Design review of a nanobody against a helix-turn-helix protein

The starting design was a nanobody that sat against its target, a helix-turn-helix domain-containing protein from Pseudomonadota, mainly through its CDR2 and CDR3 loops.

Target sequence: MLTWNMTEIGSGADAPTGKHATILKAFLEGRSLNRFEAEALHDHCLNSTVSALQNNFGIVIDRHREKVPCVNGKASTSVNRYRLNAKPANVKRARDTLALMTKQRASK

Starting nanobody: EVQLVESGGGLVQAGGSLRLSCAASGFTISNAPIYWYRQAPGKEREWVAAIFGGGITFYADSVKGRFTISRDNSKNTVYLQMNSLKPEDTAVYYCNVWPERWSLDEPDYWGQGTQVTVSS

Co-folded model of the target and the binder:
Amino acid sequence: MLTWNMTEIGSGADAPTGKHATILKAFLEGRSLNRFEAEALHDHCLNSTVSALQNNFGIVIDRHREKVPCVNGKASTSVNRYRLNAKPANVKRARDTLALMTKQRASK
Amino acid sequence: EVQLVESGGGLVQAGGSLRLSCAASGFTISNAPIYWYRQAPGKEREWVAAIFGGGITFYADSVKGRFTISRDNSKNTVYLQMNSLKPEDTAVYYCNVWPERWSLDEPDYWGQGTQVTVSS
Repeated sequence: MLTWNMTEIGSGADAPTGKHATILKAFLEGRSLNRFEAEALHDHCLNSTVSALQNNFGIVIDRHREKVPCVNGKASTSVNRYRLNAKPANVKRARDTLALMTKQRASK
Repeated sequence: EVQLVESGGGLVQAGGSLRLSCAASGFTISNAPIYWYRQAPGKEREWVAAIFGGGITFYADSVKGRFTISRDNSKNTVYLQMNSLKPEDTAVYYCNVWPERWSLDEPDYWGQGTQVTVSS
């Protein structure tokens, strides 16, 4: 599990903001994601990334349960599908936040 | 009801320092995104600094290295420490917050502003 309550951006360390920015960008491009699709974006714990976007950055991300077939095709698992809430104020907030993350201007 | 009150502005000579405060009531600032903006006479309002949950901060290039934003949850207050002040920093400074509640039907909130004047 990655943690955000360290001052990683302010310190200039290898901050996990890279994956937060990657996932936020995908949402802004109109994608919805479940945890399996996030693996292709190198996010191995999508629920933690979404939690940080909501709780630390104030970005509203909608979710609903969906069933995804298991490898054998007869069983399924239930996962969250995440999507950026489409209200204009939220989209603007998300864009502004992504711009800050991408420039990595915090305390440097 | 959310209220923001900025204070700490004043007249200071170039090279000096000021600490601005933004005291919040009607909500807890703990993880809420909080921004500082400024508006100089005859200019558009410009973004200065932001603090997010987890202590994550961002600064405009014009103030980076001179200004520090911080949060004191015990006082429900955000600060902008302004060092090495220049005449170009002369402006009314505003704090702006999105409520911690993620209701997108509520407007963001602004304080009334505090004047900072830097003389040469």

Numbering runs sequentially along each chain. All structures and outcomes here came from computation, and are plausible predictions untested by experiment.

The binder's CDR2 residues Phe52, Ile56 and Phe58, with framework Trp47, covered a hydrophobic patch formed by target Trp4, Phe57, Leu100 and Met101. Binder Gly53 made a backbone-to-backbone hydrogen bond with target Asn56. In CDR3, Trp98 lay against target Arg93, Leu104 nestled among target Val60, Asn85, Lys87 and Asn90, and Asp105 formed a salt bridge with that lysine.

The first candidate, F52L+G55S+Y59N, was predicted to bind far more weakly than the start and had no reliable pose. Of the replaced residues, only Phe52 had made substantial contact, with target Phe57 and Leu100. Losing its ring was a plausible but unisolated cause.

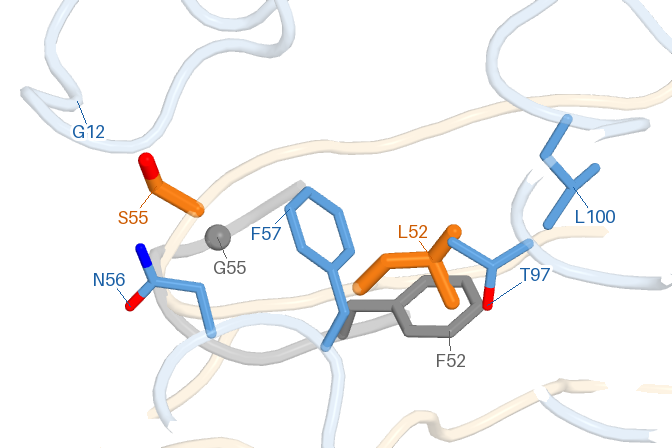
F52L and G55S near target Phe57 and Leu100, with old side chains in gray, new ones in orange and target residues in blue. Throughout, dashed lines are the polar contacts of just the one model drawn; the description keeps to bonds found in a majority of the models.

G53A+I56V+L104G also gave far weaker predicted binding, with no dependable placement. It trimmed the side chain touching target Trp4 and Phe57, removed the leucine beside target Val60, and added a methyl group where the binder's backbone met target Asn56.

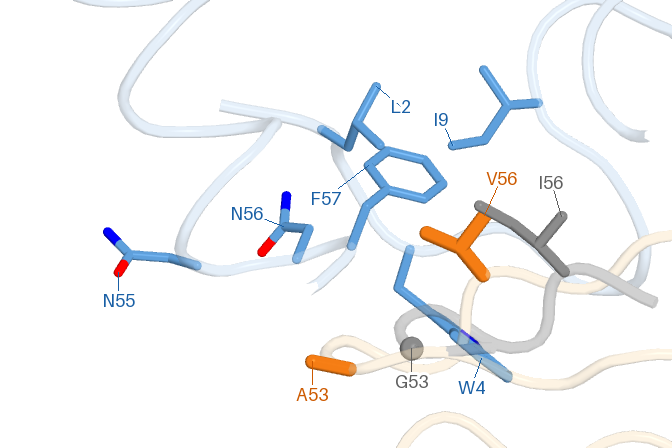
I56V and G53A beside target Trp4, Asn56 and Phe57.

W98R was predicted to bind far more tightly and became the working design. Where tryptophan had rested on target Arg93, arginine formed a salt bridge with target Asp96, apparently outweighing the nearby positive charge of target Lys92. The pose shifted, adding a hydrogen bond from the binder's Pro99 backbone to target Arg93 and separating binder Leu104 from target Lys87.

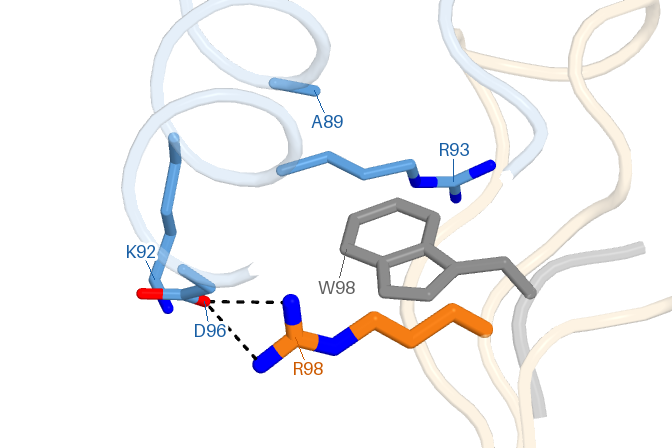
W98R with target Lys92, Arg93 and Asp96.

Adding G55D+W102E+S103R tightened predicted binding again, and all three replacements joined Arg98 in the working design. None of the new residues touched the target steadily, so their contacts did not explain the gain. In the adjusted pose, the binder's Gly53 backbone gained a further hydrogen bond to target Asn56, while binder Leu104 left target Val60.

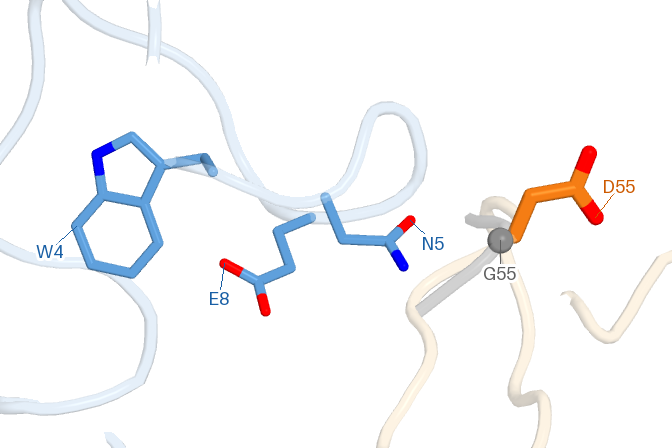
G55D with target Trp4, Asn5 and Glu8.

Against this working design, Y59F+R98Y+P99A was predicted to bind far more weakly. Tyr98 leaned on target Arg93, as tryptophan had, and gave up the salt bridge to target Asp96, the likeliest cost. Ala99 kept the backbone bond to target Arg93, but binder Pro33, Gly53 and Ile56 lost contacts as the pose moved.

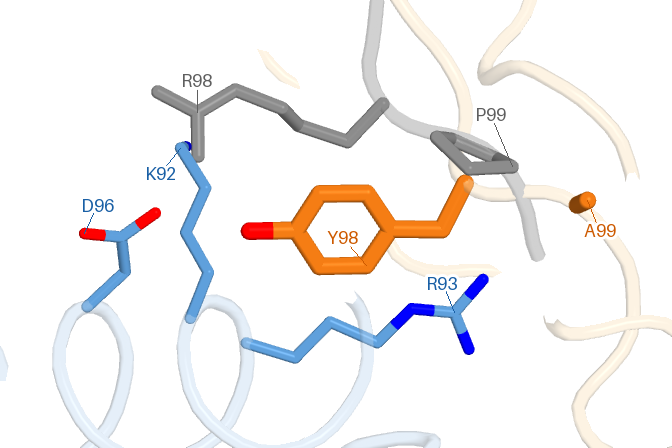
R98Y and P99A near target Lys92, Arg93 and Asp96.

With F58S+Y59W+D105K, modelled binding was far weaker and the pose uncertain. Binder Phe58 had spanned target Thr17, Phe57, Leu100, Met101 and Gln104, a surface too broad for a small, polar serine. Placing lysine near target Lys87 may also have hurt.

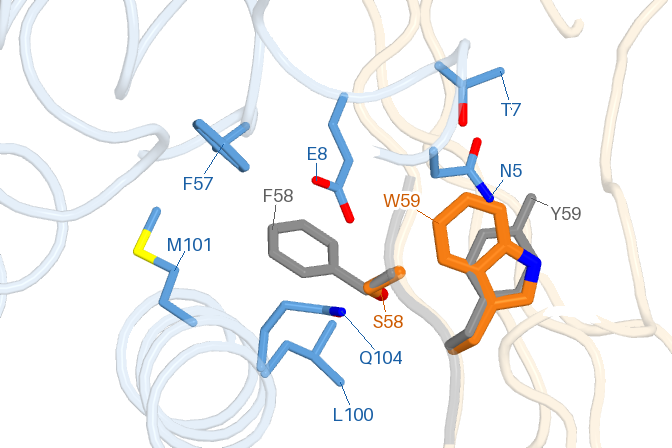
F58S and Y59W overlaid on the earlier pose, with target Phe57, Leu100, Met101 and Gln104.

P33R+Y59N+L104Q was expected to bind far more weakly and could not be placed reliably. In CDR1, Pro33 had lain against target Arg93, so an arginine there may have met repulsion. Glutamine also replaced the nonpolar leucine that had touched target Asn90.

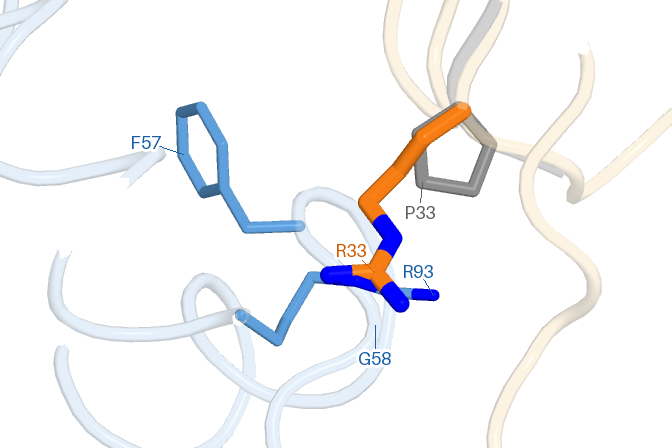
P33R overlaid on the earlier pose, near target Phe57, Gly58 and Arg93.

Predicted binding was likewise far weaker for P33S+G54H+Y59Q, which had no settled pose. Serine replaced the proline ring that met target Arg93, and histidine added bulk where glycine had only grazed target Asn56. Their effects could not be separated.

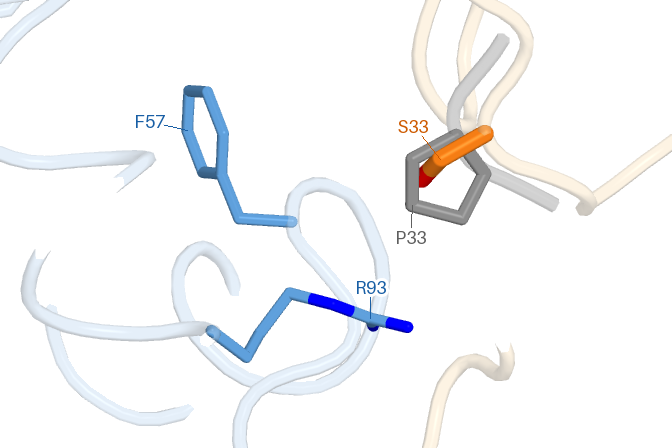
P33S overlaid on the earlier pose, beside target Phe57 and Arg93.

Y35W+G53L+D105W was predicted to bind far more weakly, despite new contacts. In CDR1, Trp35 reached beyond target Leu100 to Arg93 and Asp96, while binder Trp105 met target Lys87 and framework Asp61 paired with target Lys103. However, Leu53 traded the backbone bonds to target Asn56 for contact with target Met6, and binder Ile56 left target Asn56 and Phe57. Unseating CDR2 probably cost more than the additions returned.

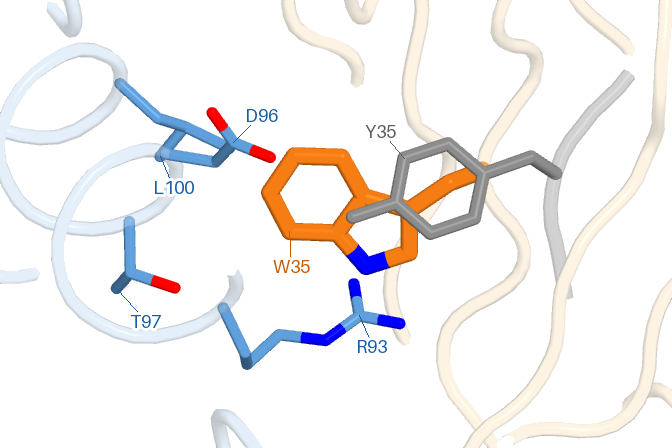
Y35W among target Arg93, Asp96, Thr97 and Leu100.

A32Y+F58Y+R103S produced far weaker computed binding and no trustworthy pose. Binder Ala32 and Arg103 had lacked steady contacts, which cast suspicion on the hydroxyl added to Phe58 in its largely hydrophobic site. Changes in loop shape remained another possibility.

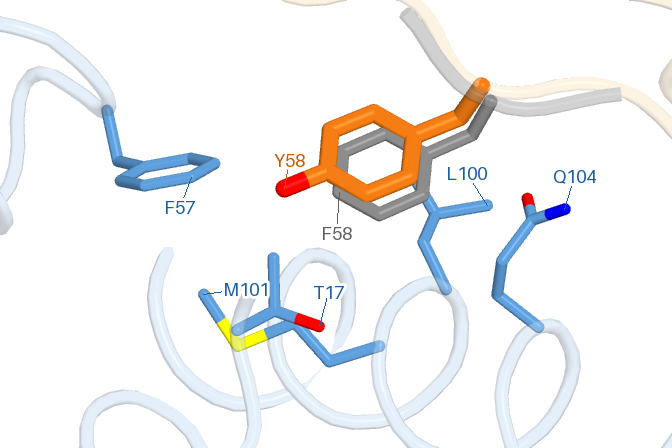
F58Y overlaid on the earlier pose, among target Thr17, Phe57, Leu100 and Met101.

For Y35P+A50S+I56S, the prediction was far weaker binding in a different pose altogether. Binder Tyr35 had covered target Leu100, and Ile56 had met target Asn56 and Phe57. Now Pro35 merely brushed target Gly30, Ser56 had no steady partner, and Ser50 hydrogen-bonded to the backbone of target Glu29. Stripping away hydrophobic surface probably released the original site.

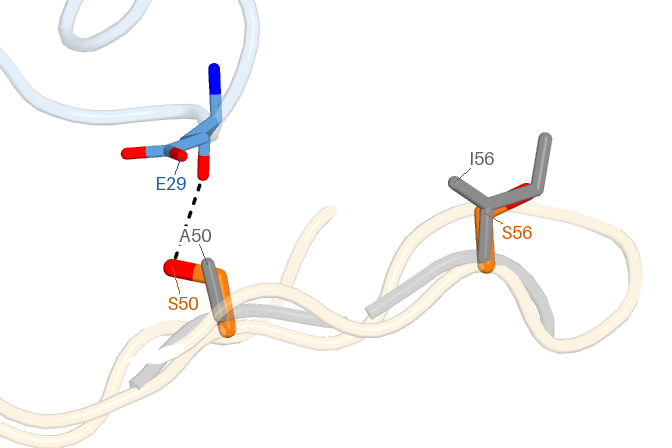
I56S and A50S with target Glu29, the old binder overlaid on the new pose.

F52P+F58Y+Y59S was modelled as binding far more weakly, without a clear pose. It altered both binder phenylalanines that covered target Phe57 and Leu100, and proline may also have distorted the backbone leading into binder Gly53.

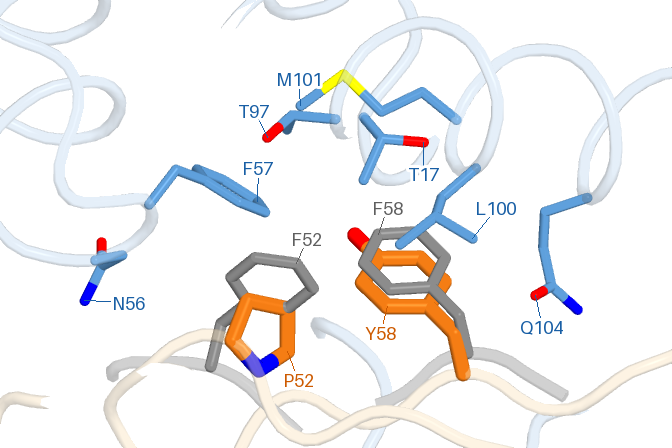
F58Y and F52P overlaid on the earlier pose, near target Asn56, Phe57 and Leu100.

Y35I alone was predicted to bind far more weakly. Isoleucine scarcely reached target Leu100, where tyrosine had rested. Binder Arg98 gained contacts in the shifted pose, but Pro33 left target Arg93 and Gly53 lost a hydrogen bond to target Asn56. The tyrosine's reach seemed to help seat the wider interface.

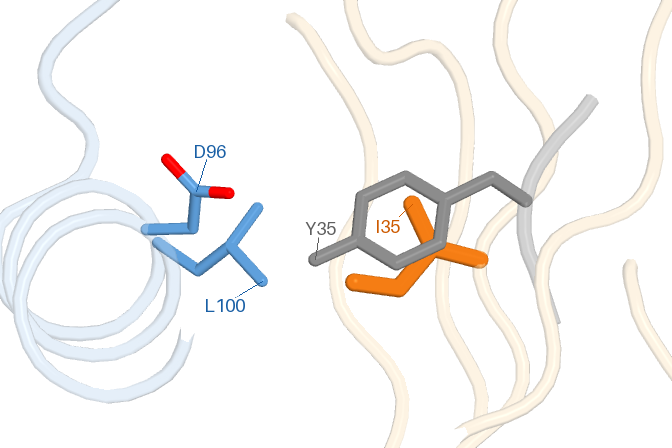
Y35I beside target Asp96 and Leu100.

Far weaker binding was also predicted for I56M+Y59E+R101S, whose placement was uncertain. Binder Arg101 had hydrogen-bonded to target Asn55 and the Gln54 backbone while lying along target Gln54, Gly58 and Val60. Serine was probably too short to do this, though the other replacements may have contributed.

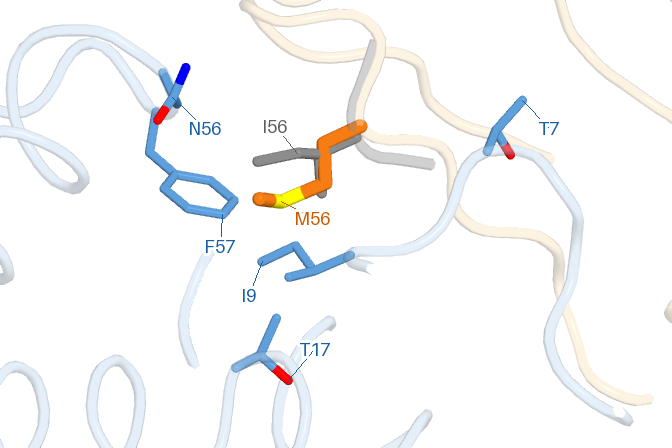
I56M overlaid on the earlier pose, near target Asn56 and Phe57.

G54D by itself made predicted binding far weaker and left no reliable pose. The glycine's faint contact with target Asn56 did not explain so large a loss. The CDR2 turn may have needed a backbone shape that glycine adopts easily, or lacked room for a charged side chain.

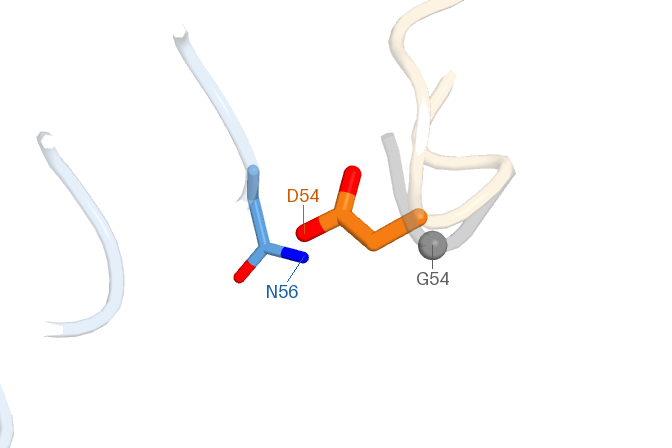
G54D overlaid on the earlier pose, beside target Asn56.

R101N was expected to bind far more weakly. Asparagine still touched target Gly58 and Val60 in a shifted pose, but lost the hydrogen bonds to target Gln54 and Asn55. This isolated replacement suggested that arginine's length and hydrogen-bonding tip mattered.

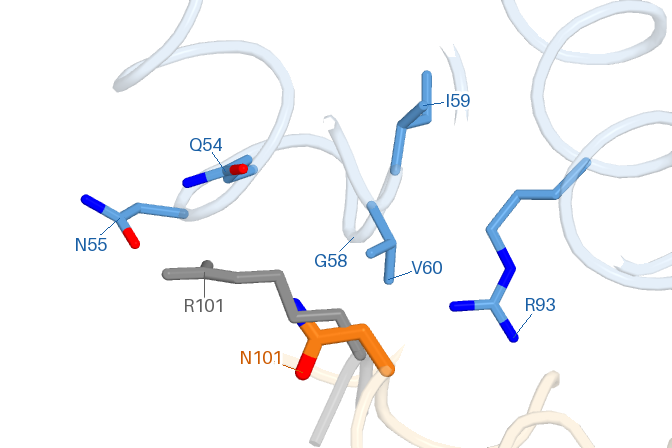
R101N with target Gln54, Asn55, Gly58 and Val60.

G53S+D55W+Y59W was predicted to bind more weakly. Ser53 kept the backbone-to-backbone bond with target Asn56 and lay against it, but lacked glycine's additional hydrogen bond. In the shifted pose, binder Trp59 rested on target Glu8 and Trp55 skimmed target Glu8 and Gly10, apparently without compensating.

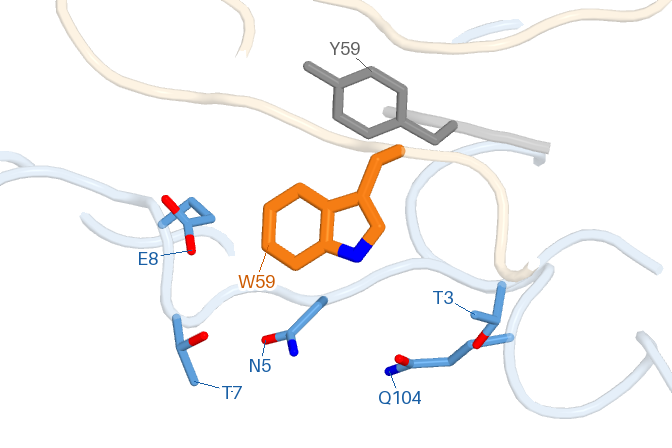
Y59W near target Thr7, Glu8 and Gln104.

The best design overall carried W98R+G55D+W102E+S103R. It was predicted to bind far more tightly than the start, with a confidently modelled interface.

Final nanobody: EVQLVESGGGLVQAGGSLRLSCAASGFTISNAPIYWYRQAPGKEREWVAAIFGGDITFYADSVKGRFTISRDNSKNTVYLQMNSLKPEDTAVYYCNVRPERERLDEPDYWGQGTQVTVSS

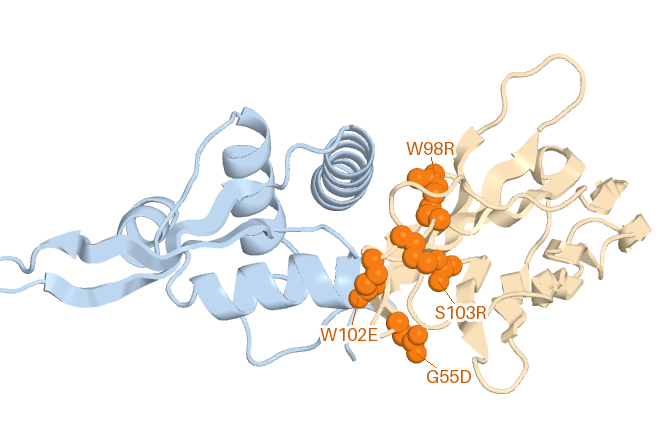
The whole final complex, with the target pale blue, the binder pale orange and side chains that differ from the start as orange spheres.

The predictions favored a hydrophobic, mostly aromatic cover over target Phe57, Leu100 and Met101, supplied by binder Tyr35, Trp47, Phe52, Ile56 and Phe58. Beside it, they favored glycines at binder positions 53 and 54, next to target Asn56. In CDR3 they favored long, positively charged side chains, with Arg98 pairing with target Asp96 and Arg101 reaching target Gln54 and Asn55. Binder Pro33 and the Pro99 backbone held target Arg93.

The evidence was clearest for binder Tyr35, Gly54, Arg98 and Arg101, each tested by a single replacement, whereas Asp55, Glu102 and Arg103 were supported only as a set. The predictions argued against shrinking the hydrophobic cover or making it more polar, adding side chains at binder positions 53 and 54, and replacing either contacting arginine.